# Interface swaps in a minibinder against Deinococcus radiodurans uridine kinase

The binder covers a largely hydrophobic helical surface of Deinococcus radiodurans uridine kinase and an adjoining pocket lined with aromatic residues and arginines. Helices 1 and 3 of the 80-residue minibinder lie against this surface, while helix 4 carries the C-terminus into the pocket.

Target sequence: MSGPGTPFVIGVAGGSGSGKTTVTRRVIETVGREGVAVLNQDNYYRDQSDIPFESRLHTNYDHPAAFDWALLREQLDALLAGVPIEMPEYDFTQHTRAAHTTRVLPGRVVVLEGFFALYDEELRSRMGLKVFVDADADVRFIRRLLRDTQERGRTPESVIEQYLGFVRPMHLSFVEPTKRYADVIIPHGGMNEPALDMLAARIRVMAQRD

Starting binder: SPMTEEEKKEFRENVRFAVKLFEKLARENPDARPVIEQFIKDAKKTKNYEELEKAFEKLFDELYKAGLYAFIGLLIDMMR

Here is the predicted structure of the unmutated complex.
């Protein structure tokens, strides 16, 4: 898959509220919208309605959030081969894959964004750049609290309870350890303009190597 | 890898919060209760994040085996 003219793959990981999307937006601004394919890992939760019971008993589960790692790897490889994909969408209200997909066209740069973007070794092996966006835990929690209360109809009490009891332990168990795989750690999240400038300069060079 | 005494204290606090949340979830989700209660037992025995990672992996594995998709969806929604 890798060779001259192969798209440049960037993995962008970090905890909830870290500012990962700001990094992705900067990549798009640097390369141009038409040159970037974005894979949002949150779309790749497994479609449980399609899995036969017998297959579930014998399948190695991809974890921690039951992502469909096989589909994600397959679709990344398709984009790297210049083939458009139908990216799934996950319906968080019905807890299953949505009926429709999003068409993603190949680009010179592919961004894989998600909490667990650096977790899978096979995906990491395809990345030319691995970025971990490292915002302080208190800032990340505040951003999550504001988003969840303002946009998702949650009470502050439920957000705190769920964060302390599930989100934070999952982050410390599955997300934080992947920082060791990063080529670049961006402290202060998406507010770190000097780091974003350095990243943009590198991406500009790599995107022009077709 | 070895944790400092302060890191061990923080870890135990995280486990206490997880146990508290999952005890509530077990009451609210009777069909998932047996799986949730096993996770609570497993989590209480963990001494570091590597062991806690394995406890979470087992939790999800057992939820999928039991076909408890609504509860899995609840957990997924909490993460995002």
């Amino acid at each position: 898959m890798s060779g001259p003219g192969t798209p440049f793959v960037i993995g962008v990981a970090g905890g909830s509220g870290s500012g990962k999307t700001t990094v992705t937006r900067r990549v798009i601004e640097t390369v141009g919208r038409e040159g970037v394919a974005v894979l949002n890992q949150d779309n790749y939760y497994r479609d449980q309605s399609d899995i036969p019971f017998e297959s579930r008993l014998h399948t190695n589960y991809d974890h921690p959030a039951a992502f469909d790692w096989a589909l994600l790897r397959e679709q990344l490889d398709a984009l790297l081969a210049g083939v458009p994909i139908e990216m799934p969408e996950y319906d968080f209200t019905q807890h299953t894959r949505a009926a429709h997909t999003t068409r993603v066209l190949p680009g010179r740069v592919v961004v894989l964004e998600g909490f667990f973007a650096l977790y899978d070794e096979e995906l990491r092996s395809r990345m030319g750049l691995k970025v971990f966006v490292d915002a302080d835990a208190d800032v990340r929690f505040i951003r999550r609290l504001l988003r969840d209360t303002q946009e998702r109809g949650r009470t502050p009490e439920s957000v705190i309870e769920q964060y302390l009891g599930f989100v934070r332990p999952m982050h410390l168990s599955f997300v934080e350890p992947t920082k060791r795989y990063a080529d670049v750690i961006i402290p202060h999240g998406g507010m770190n303009e000097p780091a974003l400038d350095m990243l943009a300069a590198r991406i500009r060079v790599m995107a022009q190597r077709d | 890898s070895p944790m400092t005494e302060e890191e061990k204290k923080e870890f135990r606090e995280n486990v206490r919060f997880a146990v508290k949340l999952f005890e509530k979830l077990a009451r609210e989700n009777p069909d998932a209760r047996p799986v949730i209660e096993q996770f609570i037992k497993d989590a209480k025995k963990t001494k570091n994040y590597e062991e806690l990672e394995k406890a979470f992996e087992k939790l999800f594995d057992e939820l999928y085996k039991a076909g408890l998709y609504a509860f899995i969806g609840l957990l997924i929604d909490m993460m995002r």

All structures are predicted, and each outcome comes from comparing computed interface scores, not from measurement. Every variant is made from the best design so far, called the parent sequence. Swaps always refer to the binder.

## 1. F22H and E53M

F22 in helix 1 rests on target F166, while E53 in helix 3 hydrogen-bonds to target Y119 and touches F174. The score is essentially unchanged, and the parent sequence stays. H22 only grazes the target, and M53 keeps the F174 contact without the hydrogen bond. Neither lost interaction appears essential, although opposing effects could cancel.

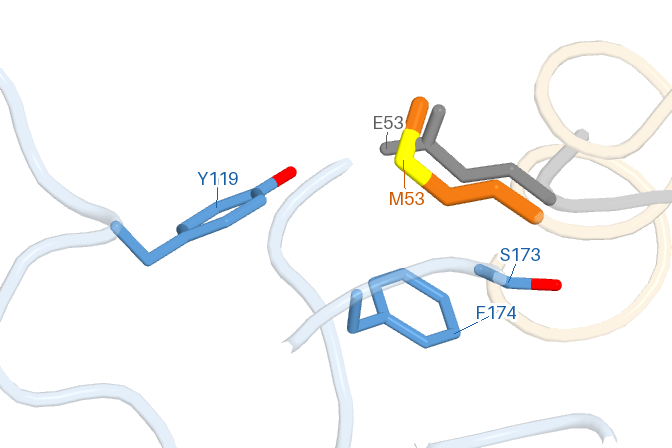
E53M beside target Y119, S173 and F174, with the old side chain gray, the new one orange and target residues blue. Here and below, any dashes link polar atoms that lie close in one sampled model; a bond that most other predictions lack is treated as absent in the text.

## 2. F17N and M78I

F17 in helix 1 touches target L164. M78 in helix 4 meets target Q162 and F166, and its backbone hydrogen-bonds to R144. The modelled interface improves, and both swaps are kept. The new residues retain the same partners, so their contacts do not explain the gain. Added contacts from neighboring D77 and M79 suggest a subtle reseating of the binder's C-terminus.

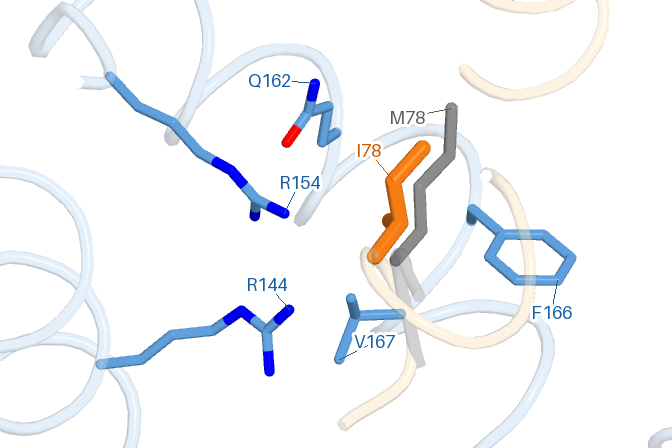
M78I near target R144, Q162 and F166.

## 3. L21F, L74E and R80H

L21 in helix 1 lies across target E161, Q162, G165 and F166, and L74 in helix 4 grazes target H95. The terminal R80 touches target F92 and sits near the like-charged R152. This variant is superior by the score and becomes the parent sequence. F21 and E74 keep the earlier partners, whereas H80 adds target D42, Y45 and F115, hydrogen-bonding to Y45. A fuller pocket with less repulsion may explain the gain, but no swap is isolated.

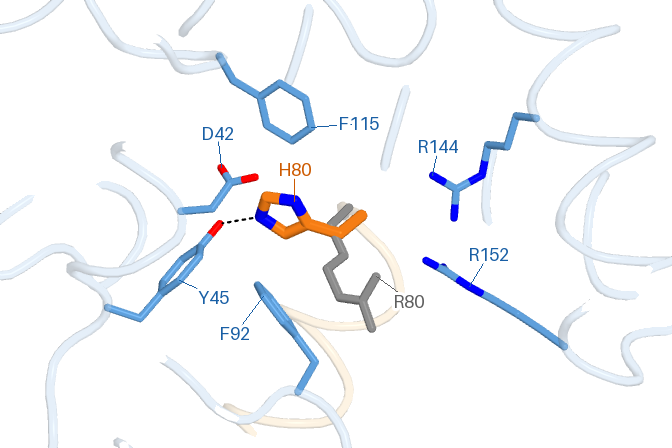
R80H among target D42, Y45, F92, F115 and R152.

## 4. E53R and E57I

Both helix 3 glutamates hydrogen-bond to target Y119 and touch F174. The pair is computed to be favorable and is carried forward. R53 keeps those contacts and forms a salt bridge with target D62, while I57 lies against D62, H63 and F174. Removing negative charge beside an aspartate and an aromatic ring plausibly helps.

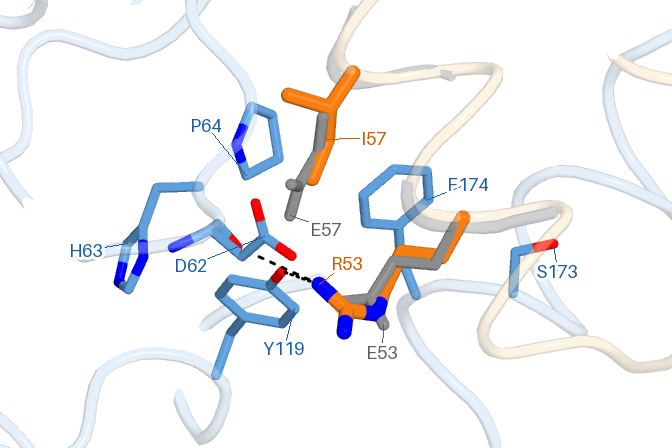
E53R and E57I facing target D62, H63, Y119 and F174.

## 5. F22Y and Y64F

F22 contacts target F166, and Y64 in helix 3 contacts target R46 and A65. The modelled interface holds level, so neither swap is kept. Y22 stays on F166, and F64 adds target I51 and A66. Contacts lost elsewhere may offset this wider reach.

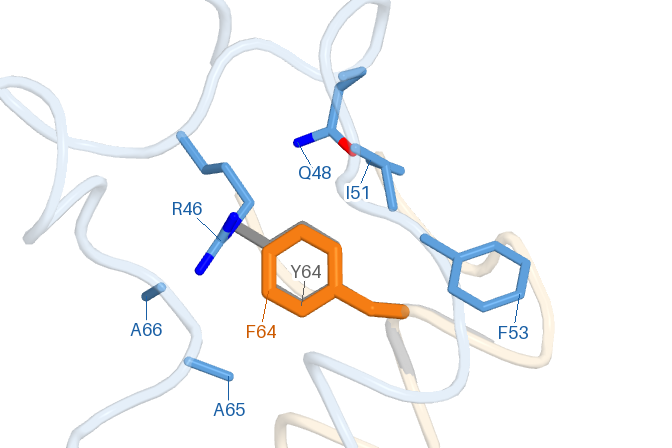
Y64F near target R46, I51, A65 and A66.

## 6. Y49V, F60V and Y69L

In helix 3, Y49 touches target L172, and F60 covers target F166 and M170. Y69 in helix 4 meets target Q48. The variant is far inferior by the score and is dropped. The binder can no longer be placed reliably, so its contacts cannot be read. Losing three rings together probably removes too much packing surface.

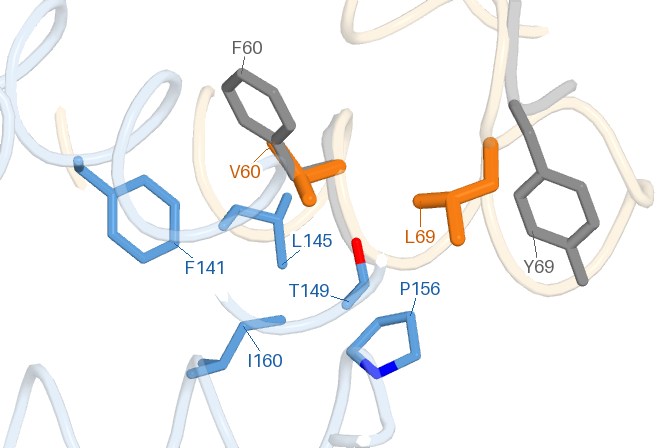
F60V and Y69L, with the old binder overlaid on the new pose, near target F141, L145 and I160.

## 7. N17W, Y64M and I78E

N17 touches target L164, Y64 meets target R46 and A65, and I78 sits against target Q162 and F166. The modelled interface deteriorates, and the parent sequence stands. W17 keeps L164, M64 keeps only R46, and E78 gains a salt bridge to target R154 and hydrogen bonds to Q162. Burying a carboxylate beside F166 may cost more than these bonds repay, though the other swaps could contribute.

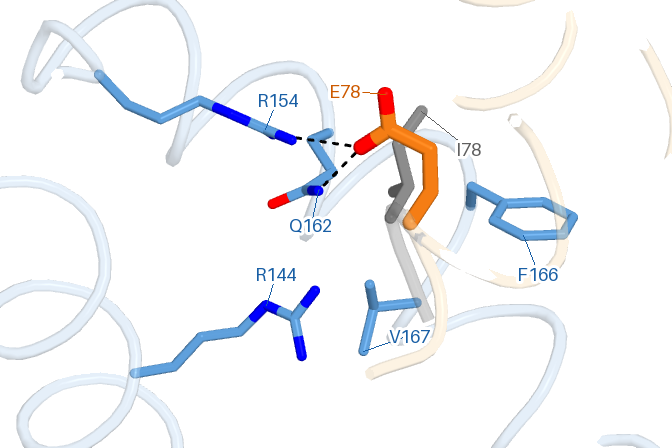
I78E among target R144, R154, Q162 and F166.

## 8. E23K, Y69G and I76M

E23 in helix 1 has no lasting target contact. In helix 4, Y69 touches target Q48, and I76 touches target Y45 and F92. The computed effect is neutral, and nothing is adopted. K23 remains off the interface, G69 only skims it, and M76 trades F92 for target A66, F67, F116 and F166. The methionine's reach may balance the lost tyrosine.

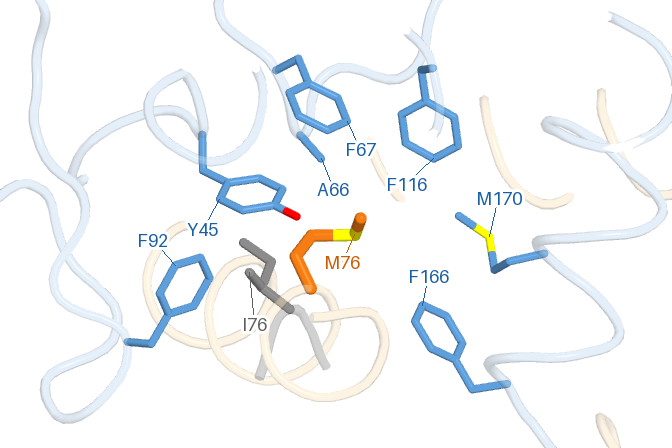
I76M among target Y45, F67, F92, F116 and F166.

## 9. A18M, Y64K and G73A

A18 in helix 1 brushes target L164, G165 and P169, and Y64 meets target R46 and A65. The backbone of G73 in helix 4 hydrogen-bonds to target H95. These swaps are computed to be unfavorable and are discarded. M18 settles against G165 and P169, K64 shifts to target Y61, and A73 touches target Q48 and H95 without the hydrogen bond. That loss, or a lysine introduced near R46, could be responsible.

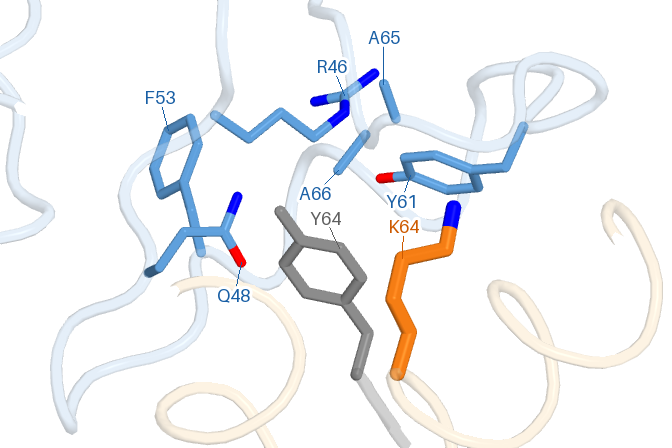
Y64K near target R46, Y61 and A65.

## 10. A18Q, R53Y and A70S

A18 lightly contacts the target around G165, R53 pairs with target D62, and A70 in helix 4 brushes target H95. The modelled interface deteriorates sharply, leaving the parent sequence in place. Q18 presses against target G165 and P169, Y53 loses D62 but keeps target Y119, and S70 remains marginal. A larger polar residue may fit poorly at position 18, but the contacts do not explain so large a drop.

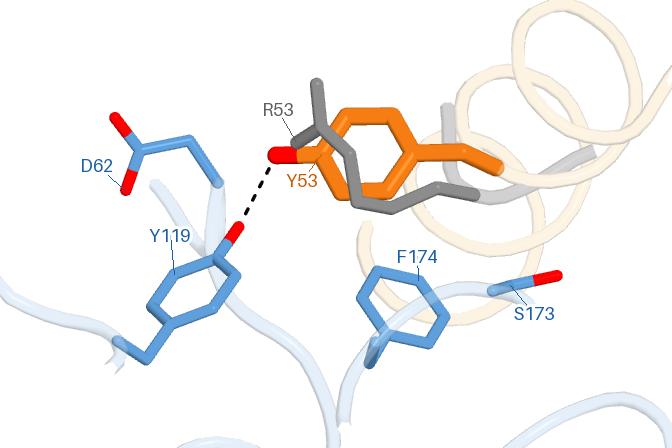
R53Y beside target D62, Y119 and F174.

## 11. R53H, Y69N and L75F

R53 links target D62 and Y119, Y69 touches target Q48, and L75 in helix 4 rests on target F166. The variant roughly ties with the parent sequence, which is retained. H53 keeps Y119 but loses D62, N69 reaches target Q48 and I51, and F75 stays on F166. The D62 salt bridge thus seems dispensable here.

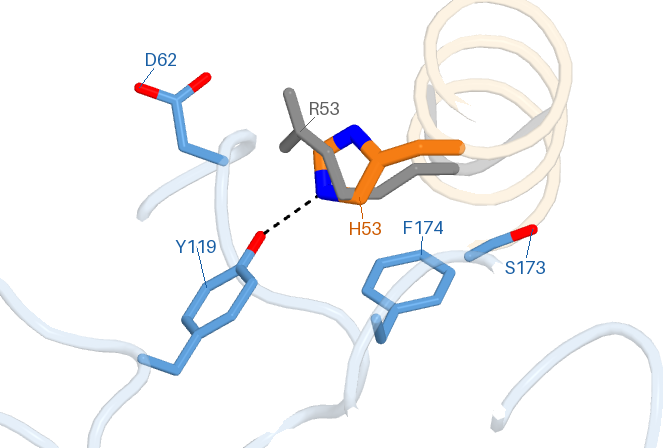
R53H beside target D62, Y119 and F174.

## 12. D77E and M79Y

Near the end of helix 4, D77 forms a salt bridge with target R154, and M79 nestles among target F115, F116, F166 and M170. The score hardly moves, and neither swap is kept. E77 trades the salt bridge for hydrogen bonds to target H95 and R154, while Y79 keeps the methionine's partners and adds target V167. The pocket apparently has room for a ring.

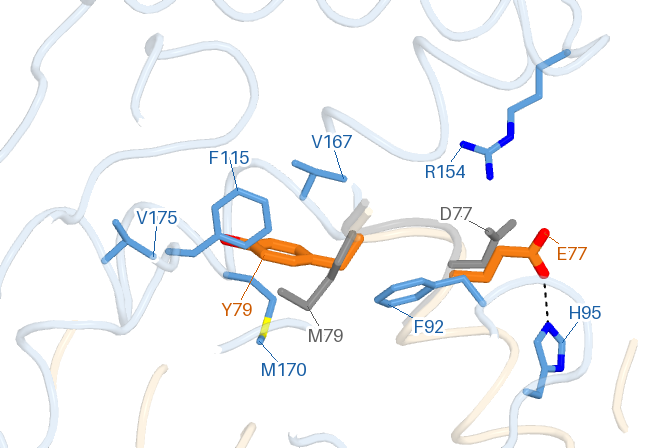
D77E and M79Y near target H95, F115, R154, V167 and M170.

## 13. R53Q and M79V

R53 bonds to target D62 and Y119, and M79 occupies the hydrophobic pocket. The result is slightly inferior by the score and is set aside. Q53 exchanges those bonds for one to the backbone of target S173, and V79 no longer reaches target F116 or M170. An underfilled pocket is a plausible cause, though the swaps cannot be separated.

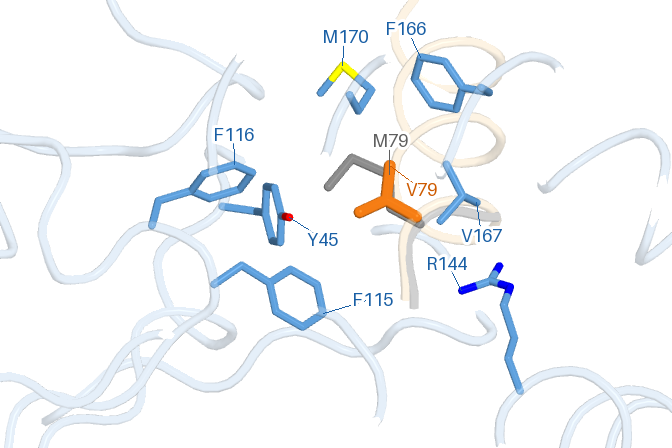
M79V among target F115, F116, F166 and M170.

## 14. K54Y and I78N

K54 in helix 3 grazes target D62, and I78 lies against target Q162 and F166. The combination is computed to be strongly unfavorable and is rejected. No dependable binding geometry emerges. As in variant 7, a polar residue at position 78 accompanies a decline, suggesting a need for hydrophobic contact, although K54Y may share the blame.

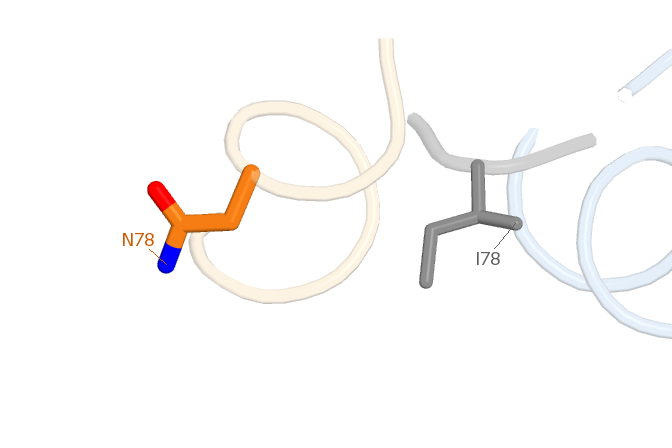
I78N, with the old binder overlaid on the new pose and no target residue near enough to draw.

## 15. R53E and I57L

R53 pairs with target D62, and I57 touches target D62, H63 and F174. The modelled interface is about as good as before, and the parent sequence remains. E53 loses D62 but keeps target Y119 and F174, while L57 keeps the isoleucine's partners and adds target P64. Since glutamate can return to position 53, the gain in variant 4 probably owes more to a hydrophobic residue at position 57.

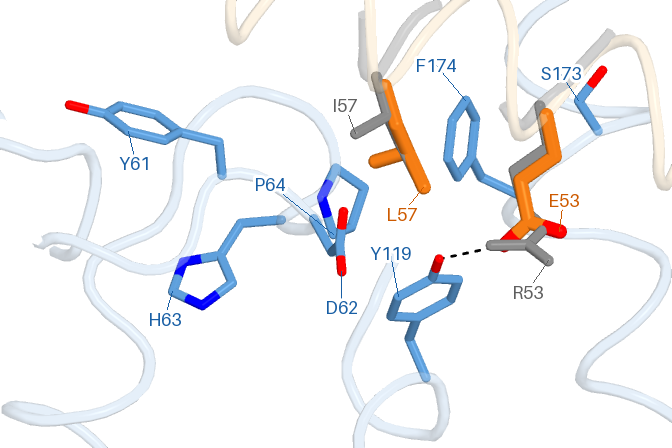
R53E and I57L facing target D62, H63, P64, Y119 and F174.

## The final design and what the target favors

The best design is variant 4, which carries F17N, L21F, E53R, E57I, L74E, M78I and R80H. It is far superior to the start by the score, and its interface is predicted with confidence.

Final binder: SPMTEEEKKEFRENVRNAVKFFEKLARENPDARPVIEQFIKDAKKTKNYEELRKAFIKLFDELYKAGLYAFIGELIDIMH

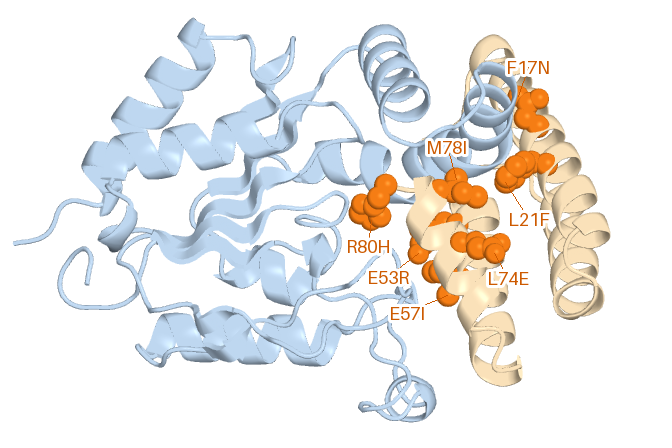
The final complex, with the target pale blue, the binder pale orange and side chains that differ from the start as orange spheres.

The predictions favor hydrophobic coverage of target F166, M170 and F174, supplied by binder F21, F56, I57, F60, L75, I78 and M79. Position 57 suits isoleucine or leucine, position 78 a nonpolar side chain, and position 79 a large one such as methionine or tyrosine. At the C-terminus, the favored design places histidine among the target's aromatic rings and makes backbone hydrogen bonds to target R144, R147 and R152. Binder positions 22, 53 and 69 appear more tolerant.

Because the swaps come in groups, the cautions are inferences. The predictions disfavor polar residues at position 78, larger residues at position 18, and shrinking several interface aromatics at once. Overall, they appear to reward well-fitted nonpolar surface more than additional salt bridges.